# Substitutions in a nanobody designed against a Nocardia HNH endonuclease

The target is an HNH endonuclease from Nocardia, possibly a single domain of it: MSTDRDRVAEVLSRIDAANARIERTGELGEQVGGGRAPSRSATFKCASADLHIATQARNQLLIDMVGDAESVPAELAAQLRMTGRHAASVLQIARTGTEQLQRHTFGFITTK

The starting binder is a nanobody (VHH), numbered sequentially along its chain: QVQLVESGGGLAKPGGSLRLSCVATGTIGDIQKMGWYRQAPGKDRELVAEIGATGRINYADSVKGRFTISRDDAKNAVYLQMSDLKSEDTAVYYCNIMVTGFGFEPGGFGNYWGQGTRVTVSS

Structure prediction before any mutation:
């Protein structure tokens, strides 16, 4: 049974690992002006998928830890390495967002 | 909406120092990379410095040892400490922030650019 501290550390570690894999590809590049996006390697695509899933897990943990509170405490946002504004936006999506945005943000619909 | 607010540009003498700041206002998601580019009159825009989500840093050869980039994710801010300024550093400096989570596919990234801050180095 993991503590909240352990769960936070685990999800942030997953995010850090995914970002490191993305950065090691050297493919996280500029798309300036009217140029087309460069082709992305399978490694980049897999690491980006891992980042997406890990980010969803962090967002799930945020709404689990905030419970019924009206807003995200500043301490909780800091624990998750989020600005207060970013954390508030995630909470708002969980409570009043569209189903499409909820699936993107959390991996499931949060208002059912 | 998101806006980038740049500050810290201005006039400097050779050998002097300036510190550029760029703060994102509004709601911004997960920042993947932050950086500084510059464009001198008649030249192409070039990378000066960038810092990734892991803290990995990349500098243009012309500024290594003189400029230092840092970021503050709590404030959605990126900074460029410029030291030992040279006339060749004269340019408009642009902040760039790259974020993840755009669209529904992994690997979708959005870019935000500042309006630029002018740095002039002259004796």
């Amino acid at each position: 049974m993991s503590t909240d501290r352990d769960r936070v550390a685990e999800v942030l570690s997953r995010i850090d690992a995914a970002n490191a894999r993305i950065e090691r590809t050297g493919e996280l590049g500029e798309q300036v002006g009217g140029g087309r996006a460069p082709s992305r390697s399978a490694t980049f695509k897999c690491a980006s998928a891992d980042l997406h899933i890990a980010t969803q897990a962090r967002n799930q943990l945020l709404i689990d830890m905030v419970g019924d509170a009206e807003s995200v405490p500043a301490e909780l946002a800091a624990q998750l390495r989020m600005t207060g504004r970013h954390a508030a936006s995630v909470l708002q999506i969980a409570r009043t967002g569209t189903e499409q945005l909820q699936r993107h943000t959390f991996g499931f619909i949060t208002t059912k | 909406q998101v806006q980038l607010v740049e500050s810290g540009g201005g006039l400097a003498k050779p050998g002097g120092s300036l510190r550029l700041s760029c703060v994102a206002t509004g709601t911004i998601g997960d920042i993947q990379k932050m950086g500084w580019y510059r464009q001198a009159p008649g030249k192409d825009r070039e990378l000066v410095a960038e810092i990734g989500a892991t803290g990995r840093i990349n500098y243009a050869d012309s500024v290594k040892g003189r400029f230092t980039i840092s970021r503050d994710d709590a404030k959605n801010a990126v900074y460029l400490q410029m030291s030992d300024l040279k006339s060749e550093d004269t340019a408009v400096y642009y902040c760039n922030i790259m974020v993840t989570g755009f669209g529904f596919e992994p690997g979708g990234f959005g870019n935000y650019w500042g309006q630029g801050t002018r740095v002039t180095v002259s004796s």

All structures and outcomes described here are computed, not measured experimentally.

## G107L

Binder G107, in CDR3, grazes target F44 and S48. The predicted binding call for G107L is a loss, so the starting sequence remains the working design. The leucine finds no lasting partner, suggesting that glycine's flexibility is given up for nothing in return.

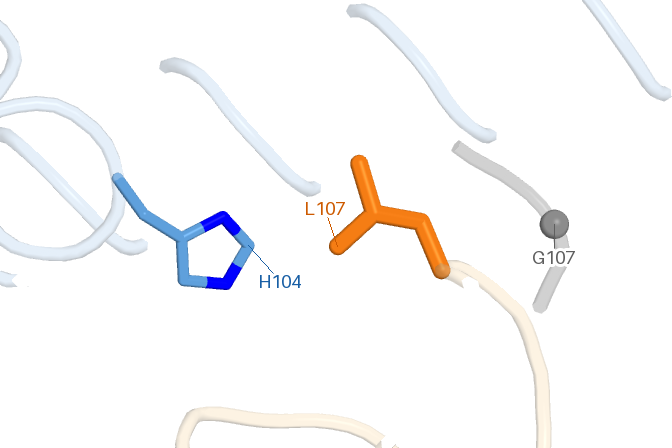
G107L near target H104, with the earlier binder overlaid on the new pose, the old side chain gray, the new one orange and the target blue. Dashes in these pictures mark polar contacts in a single prediction; the text follows the consensus of the predictions, so the two can differ.

## G29S

Binder G29, in CDR1, lightly brushes target H86. Once G29S is introduced, the modelled interaction weakens sharply, and the substitution is dropped. No reliable binding arrangement emerges. The loop may lack room for a side chain here, or need a backbone shape that favors glycine.

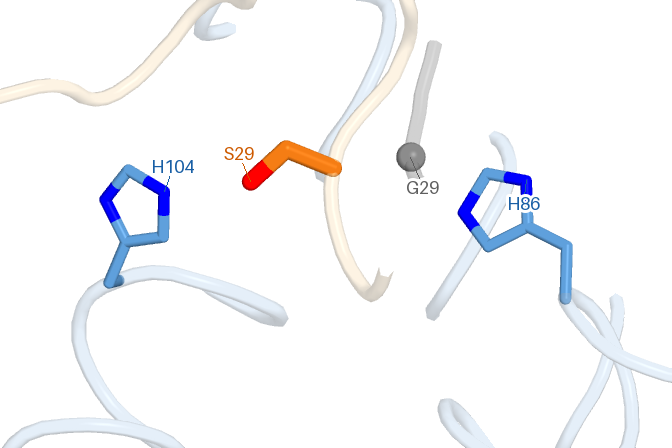
G29S with target H86 and H104.

## I28T

Binder I28, also in CDR1, has only marginal contact with target H86. I28T is predicted to be neutral for binding and is not kept. The threonine makes no consistent contact. Elsewhere, binder W113 gains contact with target E30, while the backbone of binder G26 loses its hydrogen bond to target R85. Isoleucine's hydrophobic bulk appears to contribute little.

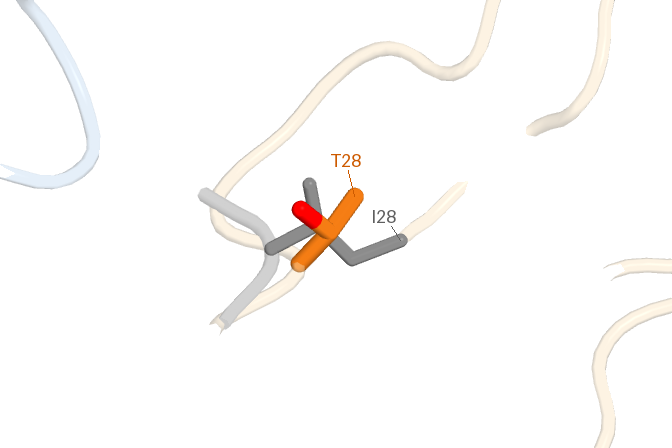
I28T, with no target residue close enough to be drawn.

## P106E

Binder P106, in CDR3, rests against target helix residues S48 and A49. Grafting P106E onto the working design greatly loosens its predicted grip, so proline stays. The complex cannot be modelled with confidence. Plausibly, a flexible, charged glutamate replaces neither the ring's compact packing nor its restraint on the loop.

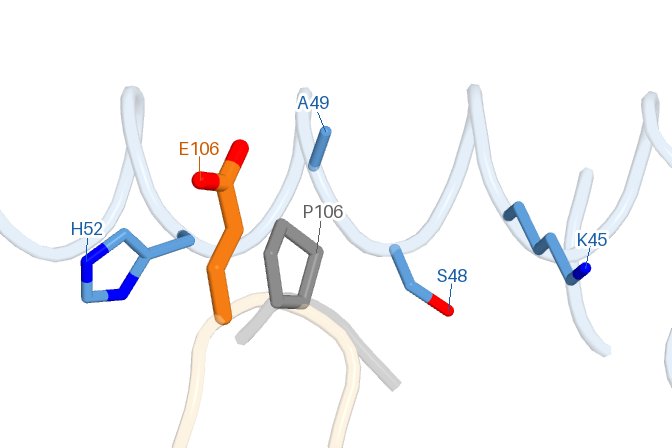
P106E with target K45, S48, A49 and H52.

## K33R

Binder K33, in CDR1, donates a hydrogen bond to the backbone of target loop residue L28. The computed call for K33R is a gain in binding, and it enters the working design. Arginine lies against L28 in place of making that bond. Its broad, flat guanidinium group may cover the loop better while preserving the positive charge.

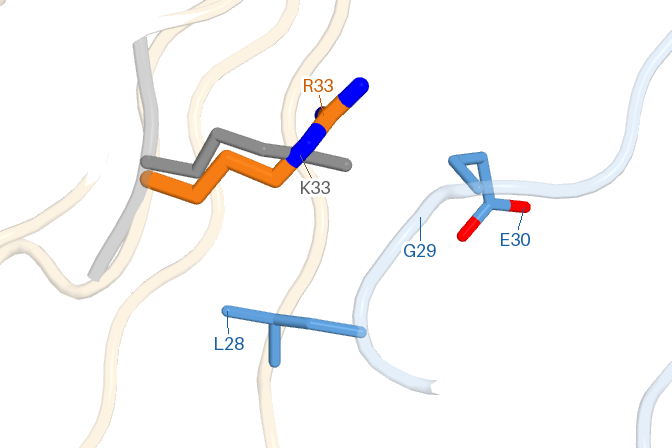
K33R with target L28, G29 and E30.

## Q32Y and A53F

Binder Q32, in CDR1, hydrogen-bonds to target N19. Binder A53, in CDR2, sits against N19 and bonds through its backbone to target E23. Once Q32Y and A53F are introduced, the predicted interaction weakens greatly, and neither is kept. The binder's placement becomes uncertain. Two aromatic rings may crowd this target helix, though neither substitution can be blamed individually.

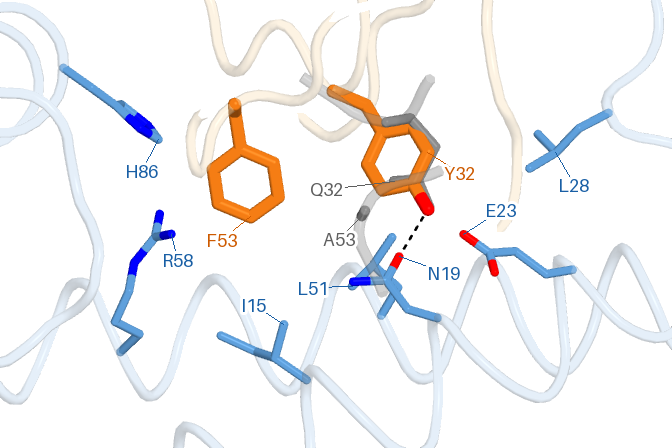
Q32Y and A53F amid target residues including N19, E23 and L28.

## R33K and N111G

Binder R33 lies against target L28, and binder N111, in CDR3, against target E30. Together, R33K and N111G are a major setback for predicted binding and are discarded. Lysine touches L28 and recovers its bond to that backbone, but glycine scarcely reaches E30. Binder F109 gains target S48, while binder Q32, R56 and M98 lose their contacts with target N19, E23 and L28, respectively. Reversing K33R probably explains part of the decline, and removing the asparagine may add to it.

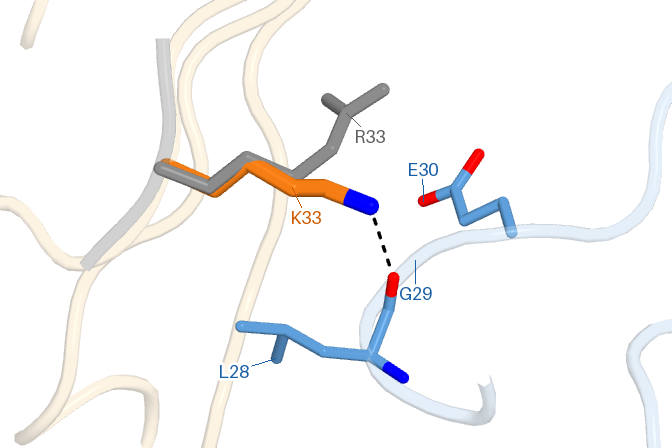
R33K with target L28, G29 and E30.

## G29T

G29T replaces the binder glycine that brushes target H86. Grafted onto the working design, it severely loosens the modelled grip and is rejected. As with serine, no dependable pose results. Two small polar residues faring alike supports a need for glycine's size or backbone freedom.

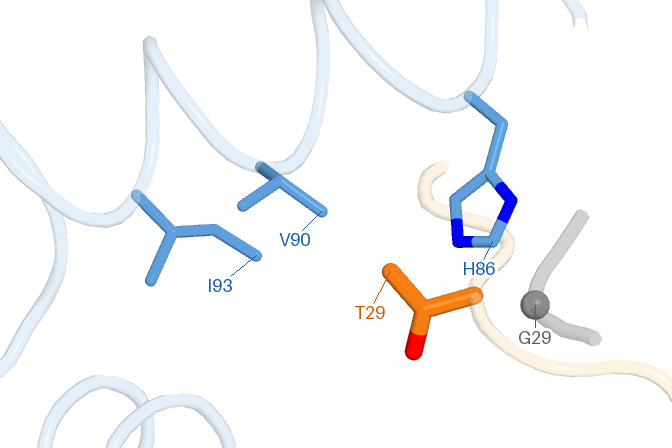
G29T with target H86, V90 and I93.

## D30A and R33K

Binder D30, in CDR1, forms a salt bridge with target R58, while binder R33 contacts target L28. The predicted binding call for D30A with R33K is a large loss, and the working design stands. The binder has no convincing placement. Alanine cannot form the salt bridge, a likely cost, but the return to lysine may also contribute.

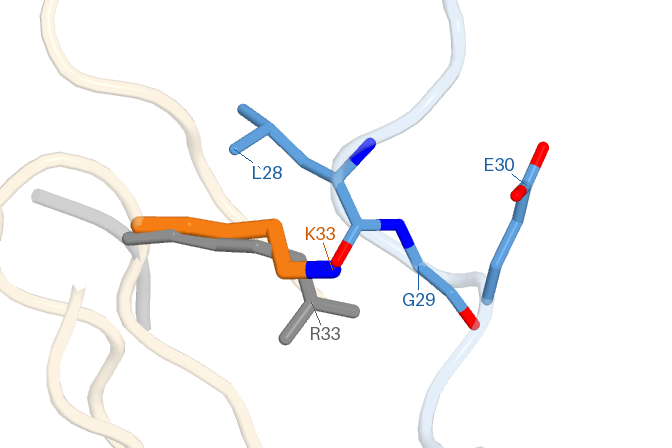
The R33K substitution beside target L28, G29 and E30.

## T54I

Binder T54, in CDR2, nestles against target N19, A20 and E23, hydrogen-bonding to E23 through both backbone and side chain. Once T54I is introduced, the computed interaction weakens markedly, so threonine is retained. Isoleucine touches target D16, A20 and E23 and keeps only the backbone bond. The likely cost is the missing hydroxyl, which leaves a nonpolar group beside acidic residues.

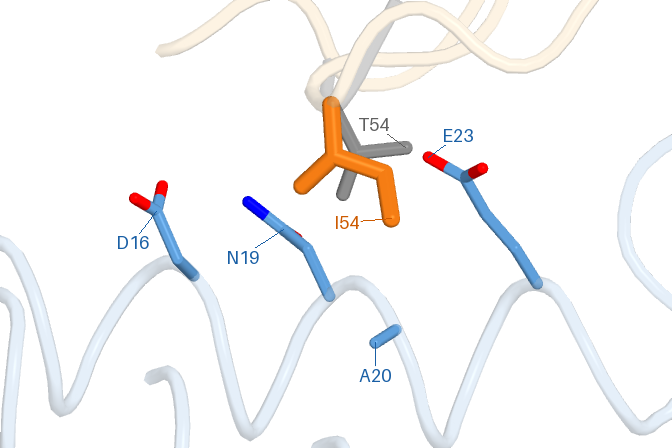
T54I with target D16, N19, A20 and E23.

## D30Y

This design changes only binder D30, the salt-bridge partner of target R58. D30Y is a severe setback for predicted binding and is not adopted. No trustworthy complex emerges. Tyrosine and the earlier alanine differ greatly in size but both lack a negative charge, which points to the salt bridge as the important feature.

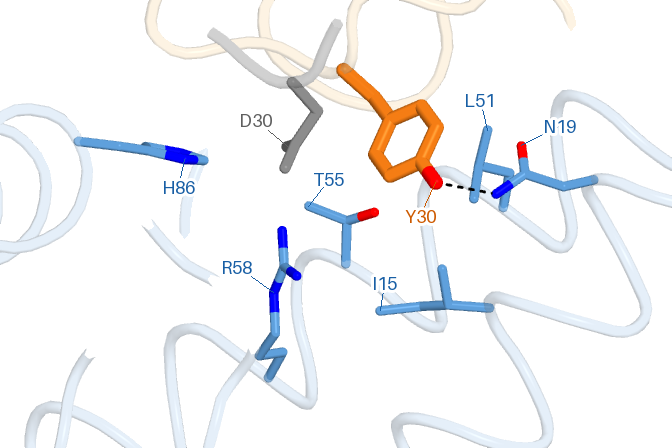
D30Y amid target residues including T55, R58 and H86.

## F104D

Binder F104, in CDR3, leans on target Q100 and L101. Grafting F104D onto the working design leaves its predicted grip about the same, and phenylalanine stays. Aspartate hydrogen-bonds to target H104, while binder M98 gains target G29 and binder W113 loses target V32. The new polar contact may offset the lost aromatic packing.

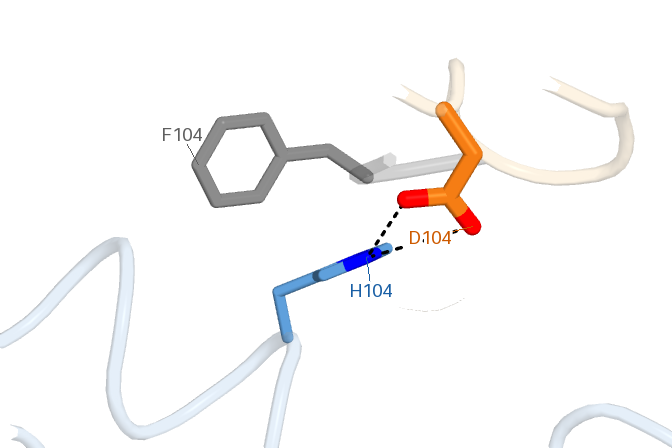
F104D near target H104, with the earlier binder overlaid on the new pose.

## R33D

R33D reverses the charge of the binder arginine beside target L28. The computed binding call is a large loss, so arginine remains. The variant cannot be placed reliably. Aspartate is shorter than either arginine or lysine and may fail to reach L28, and nearby target E30 could repel it.

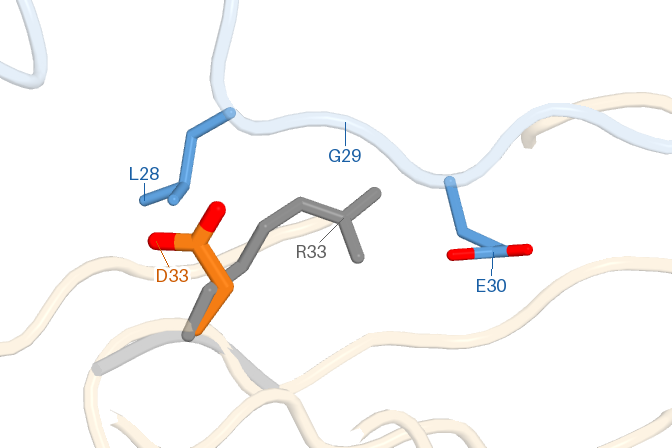
R33D overlaid on the earlier design's pose, with target L28, G29 and E30.

## Q32I

Binder Q32 hydrogen-bonds to target N19. Once Q32I is introduced, the predicted interaction strengthens, and the substitution joins K33R in the working design. Isoleucine settles against target L28. Binder F109 trades L28 for target S48, and the backbone of binder G101 loses its bond to target H104. Compact hydrophobic packing seems to suit this position better than the polar bond. The earlier tyrosine may be too large, although its pairing with A53F leaves that open.

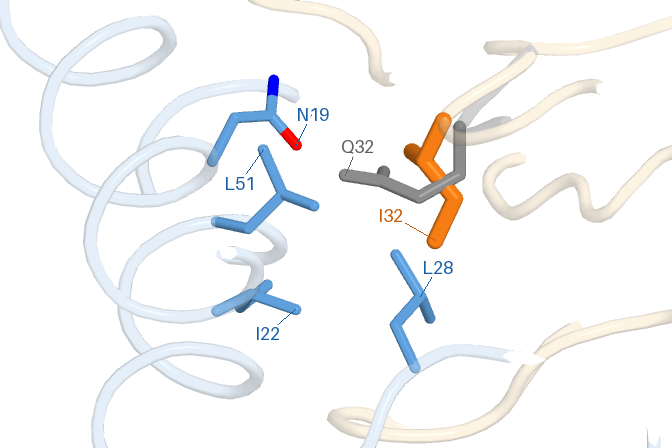
Q32I with target N19, I22, L28 and L51.

## G103F

Binder G103, in CDR3, skims target L101 and H104. Introduced into this binder, G103F is a neutral change for modelled binding and is left out. The ring does rest on L101, but the contacts do not explain why this brings no benefit.

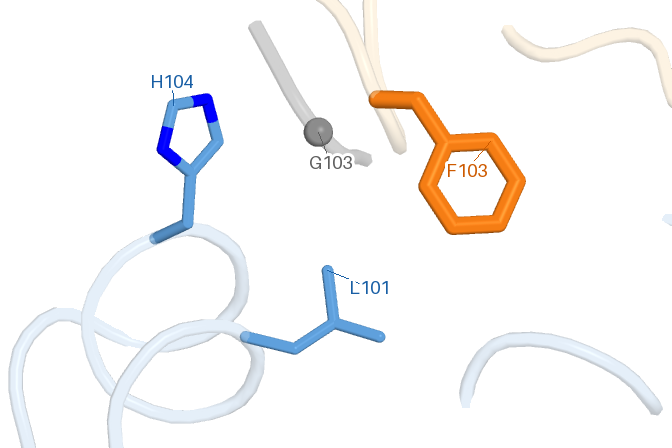
G103F with target L101 and H104.

## G107L with I32 and R33 in place

Binder G107 now makes glancing contact with target S48 and H52. Grafting G107L onto this working design leaves its expected grip essentially unchanged, and glycine is kept. This time leucine reaches target A49. That contact may offset the cost seen in the starting sequence, suggesting that a substitution's effect depends on its background.

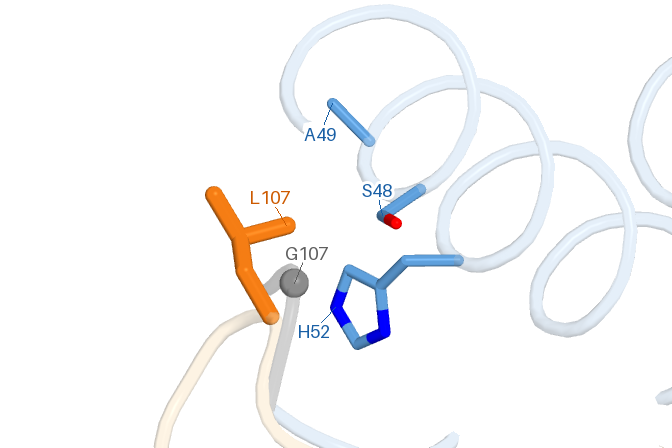
G107L with target S48, A49 and H52.

## E105S and F109Q

In CDR3, binder E105 grazes target H52 and H104, while binder F109 presses against target F44 and S48. The predicted binding call for E105S with F109Q is a loss, and both are dropped. Serine only just reaches H104, glutamine merely brushes target R40, and binder F102 loses contact with target H86 and V90. Reduced aromatic packing is a plausible cause, but the two substitutions are not separated here.

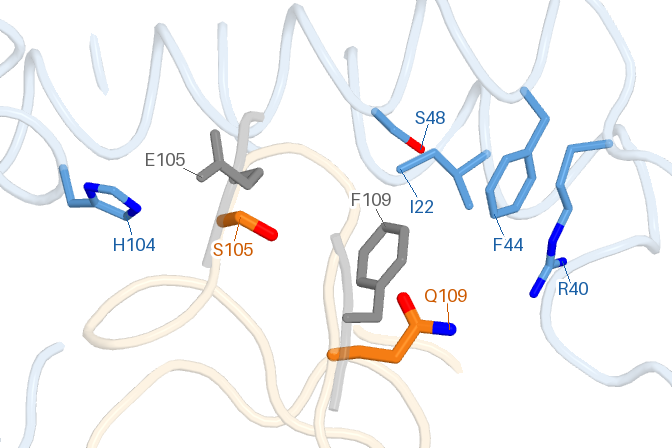
E105S and F109Q with target I22, R40, F44, S48 and H104.

## T27A and M98V

Binder T27, in CDR1, has slight contact with target S89, and binder M98, in CDR3, lies against target L28. Once T27A and M98V are introduced, the modelled interaction strengthens, and both enter the working design. Alanine has no persistent partner and valine only skims L28, so the contacts do not explain the gain. Neither substitution can be credited alone.

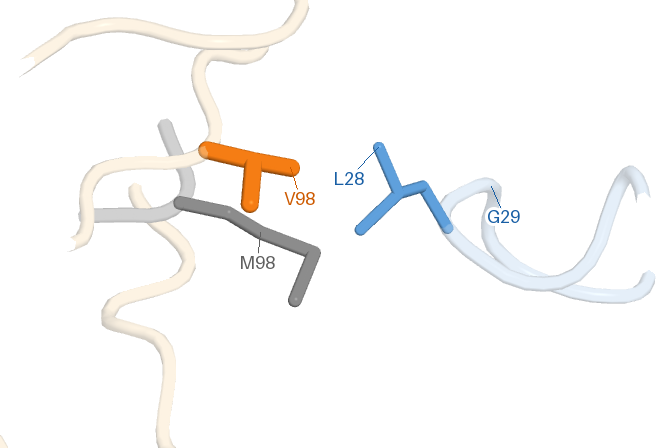
M98V with target L28 and G29.

## F109S

In the working design, binder F109 sits against target L28 and F44. F109S is a major setback for predicted binding and is rejected. No well-defined complex results. Together with the design containing F109Q, this suggests that these hydrophobic target residues need a large nonpolar partner.

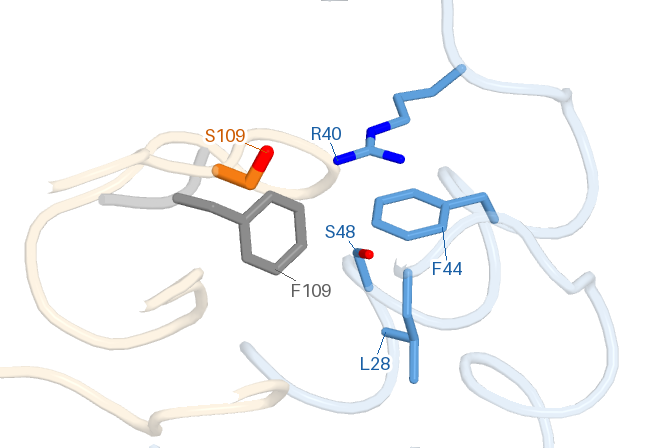
F109S with target L28, R40, F44 and S48.

## T27A, Q32I, K33R and M98V combined

The best design carries these four substitutions, has a confidently modelled interface and is predicted to bind far better than the start: QVQLVESGGGLAKPGGSLRLSCVATGAIGDIIRMGWYRQAPGKDRELVAEIGATGRINYADSVKGRFTISRDDAKNAVYLQMSDLKSEDTAVYYCNIVVTGFGFEPGGFGNYWGQGTRVTVSS

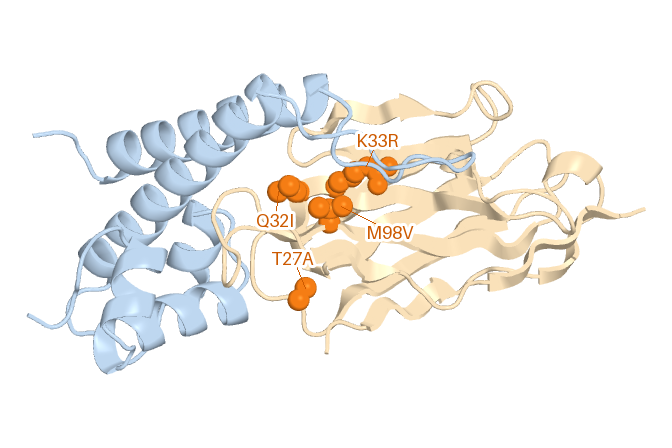
The final complex, with the target pale blue, the binder pale orange and side chains that differ from the start as orange spheres.

## What the predictions favor against this target

The predictions favor close packing around target L28, supplied by a compact hydrophobic residue at binder position 32, arginine at 33 and phenylalanine at 109, which also meets target F44. Nearby, target E30 forms a salt bridge with binder R45 and contacts binder Y37 and W113. Binder F102 covers target H86, S89, V90 and I93. These last four binder residues are untested by substitution.

Along the target helices, the models favor an acidic residue at binder position 30 for target R58, threonine's hydroxyl at binder position 54 for target E23, and proline at binder position 106, which ends up against target H52. Binder positions 28, 103 and 104 tolerate the substitutions tried, and smaller residues at 27 and 98 are favored as a pair.

Within the binder, the predictions argue against adding a side chain at G29, removing the charge at 30, placing an acid at 33 or 106, making 54 nonpolar or 109 polar, and introducing aromatic rings at 32 and 53 together.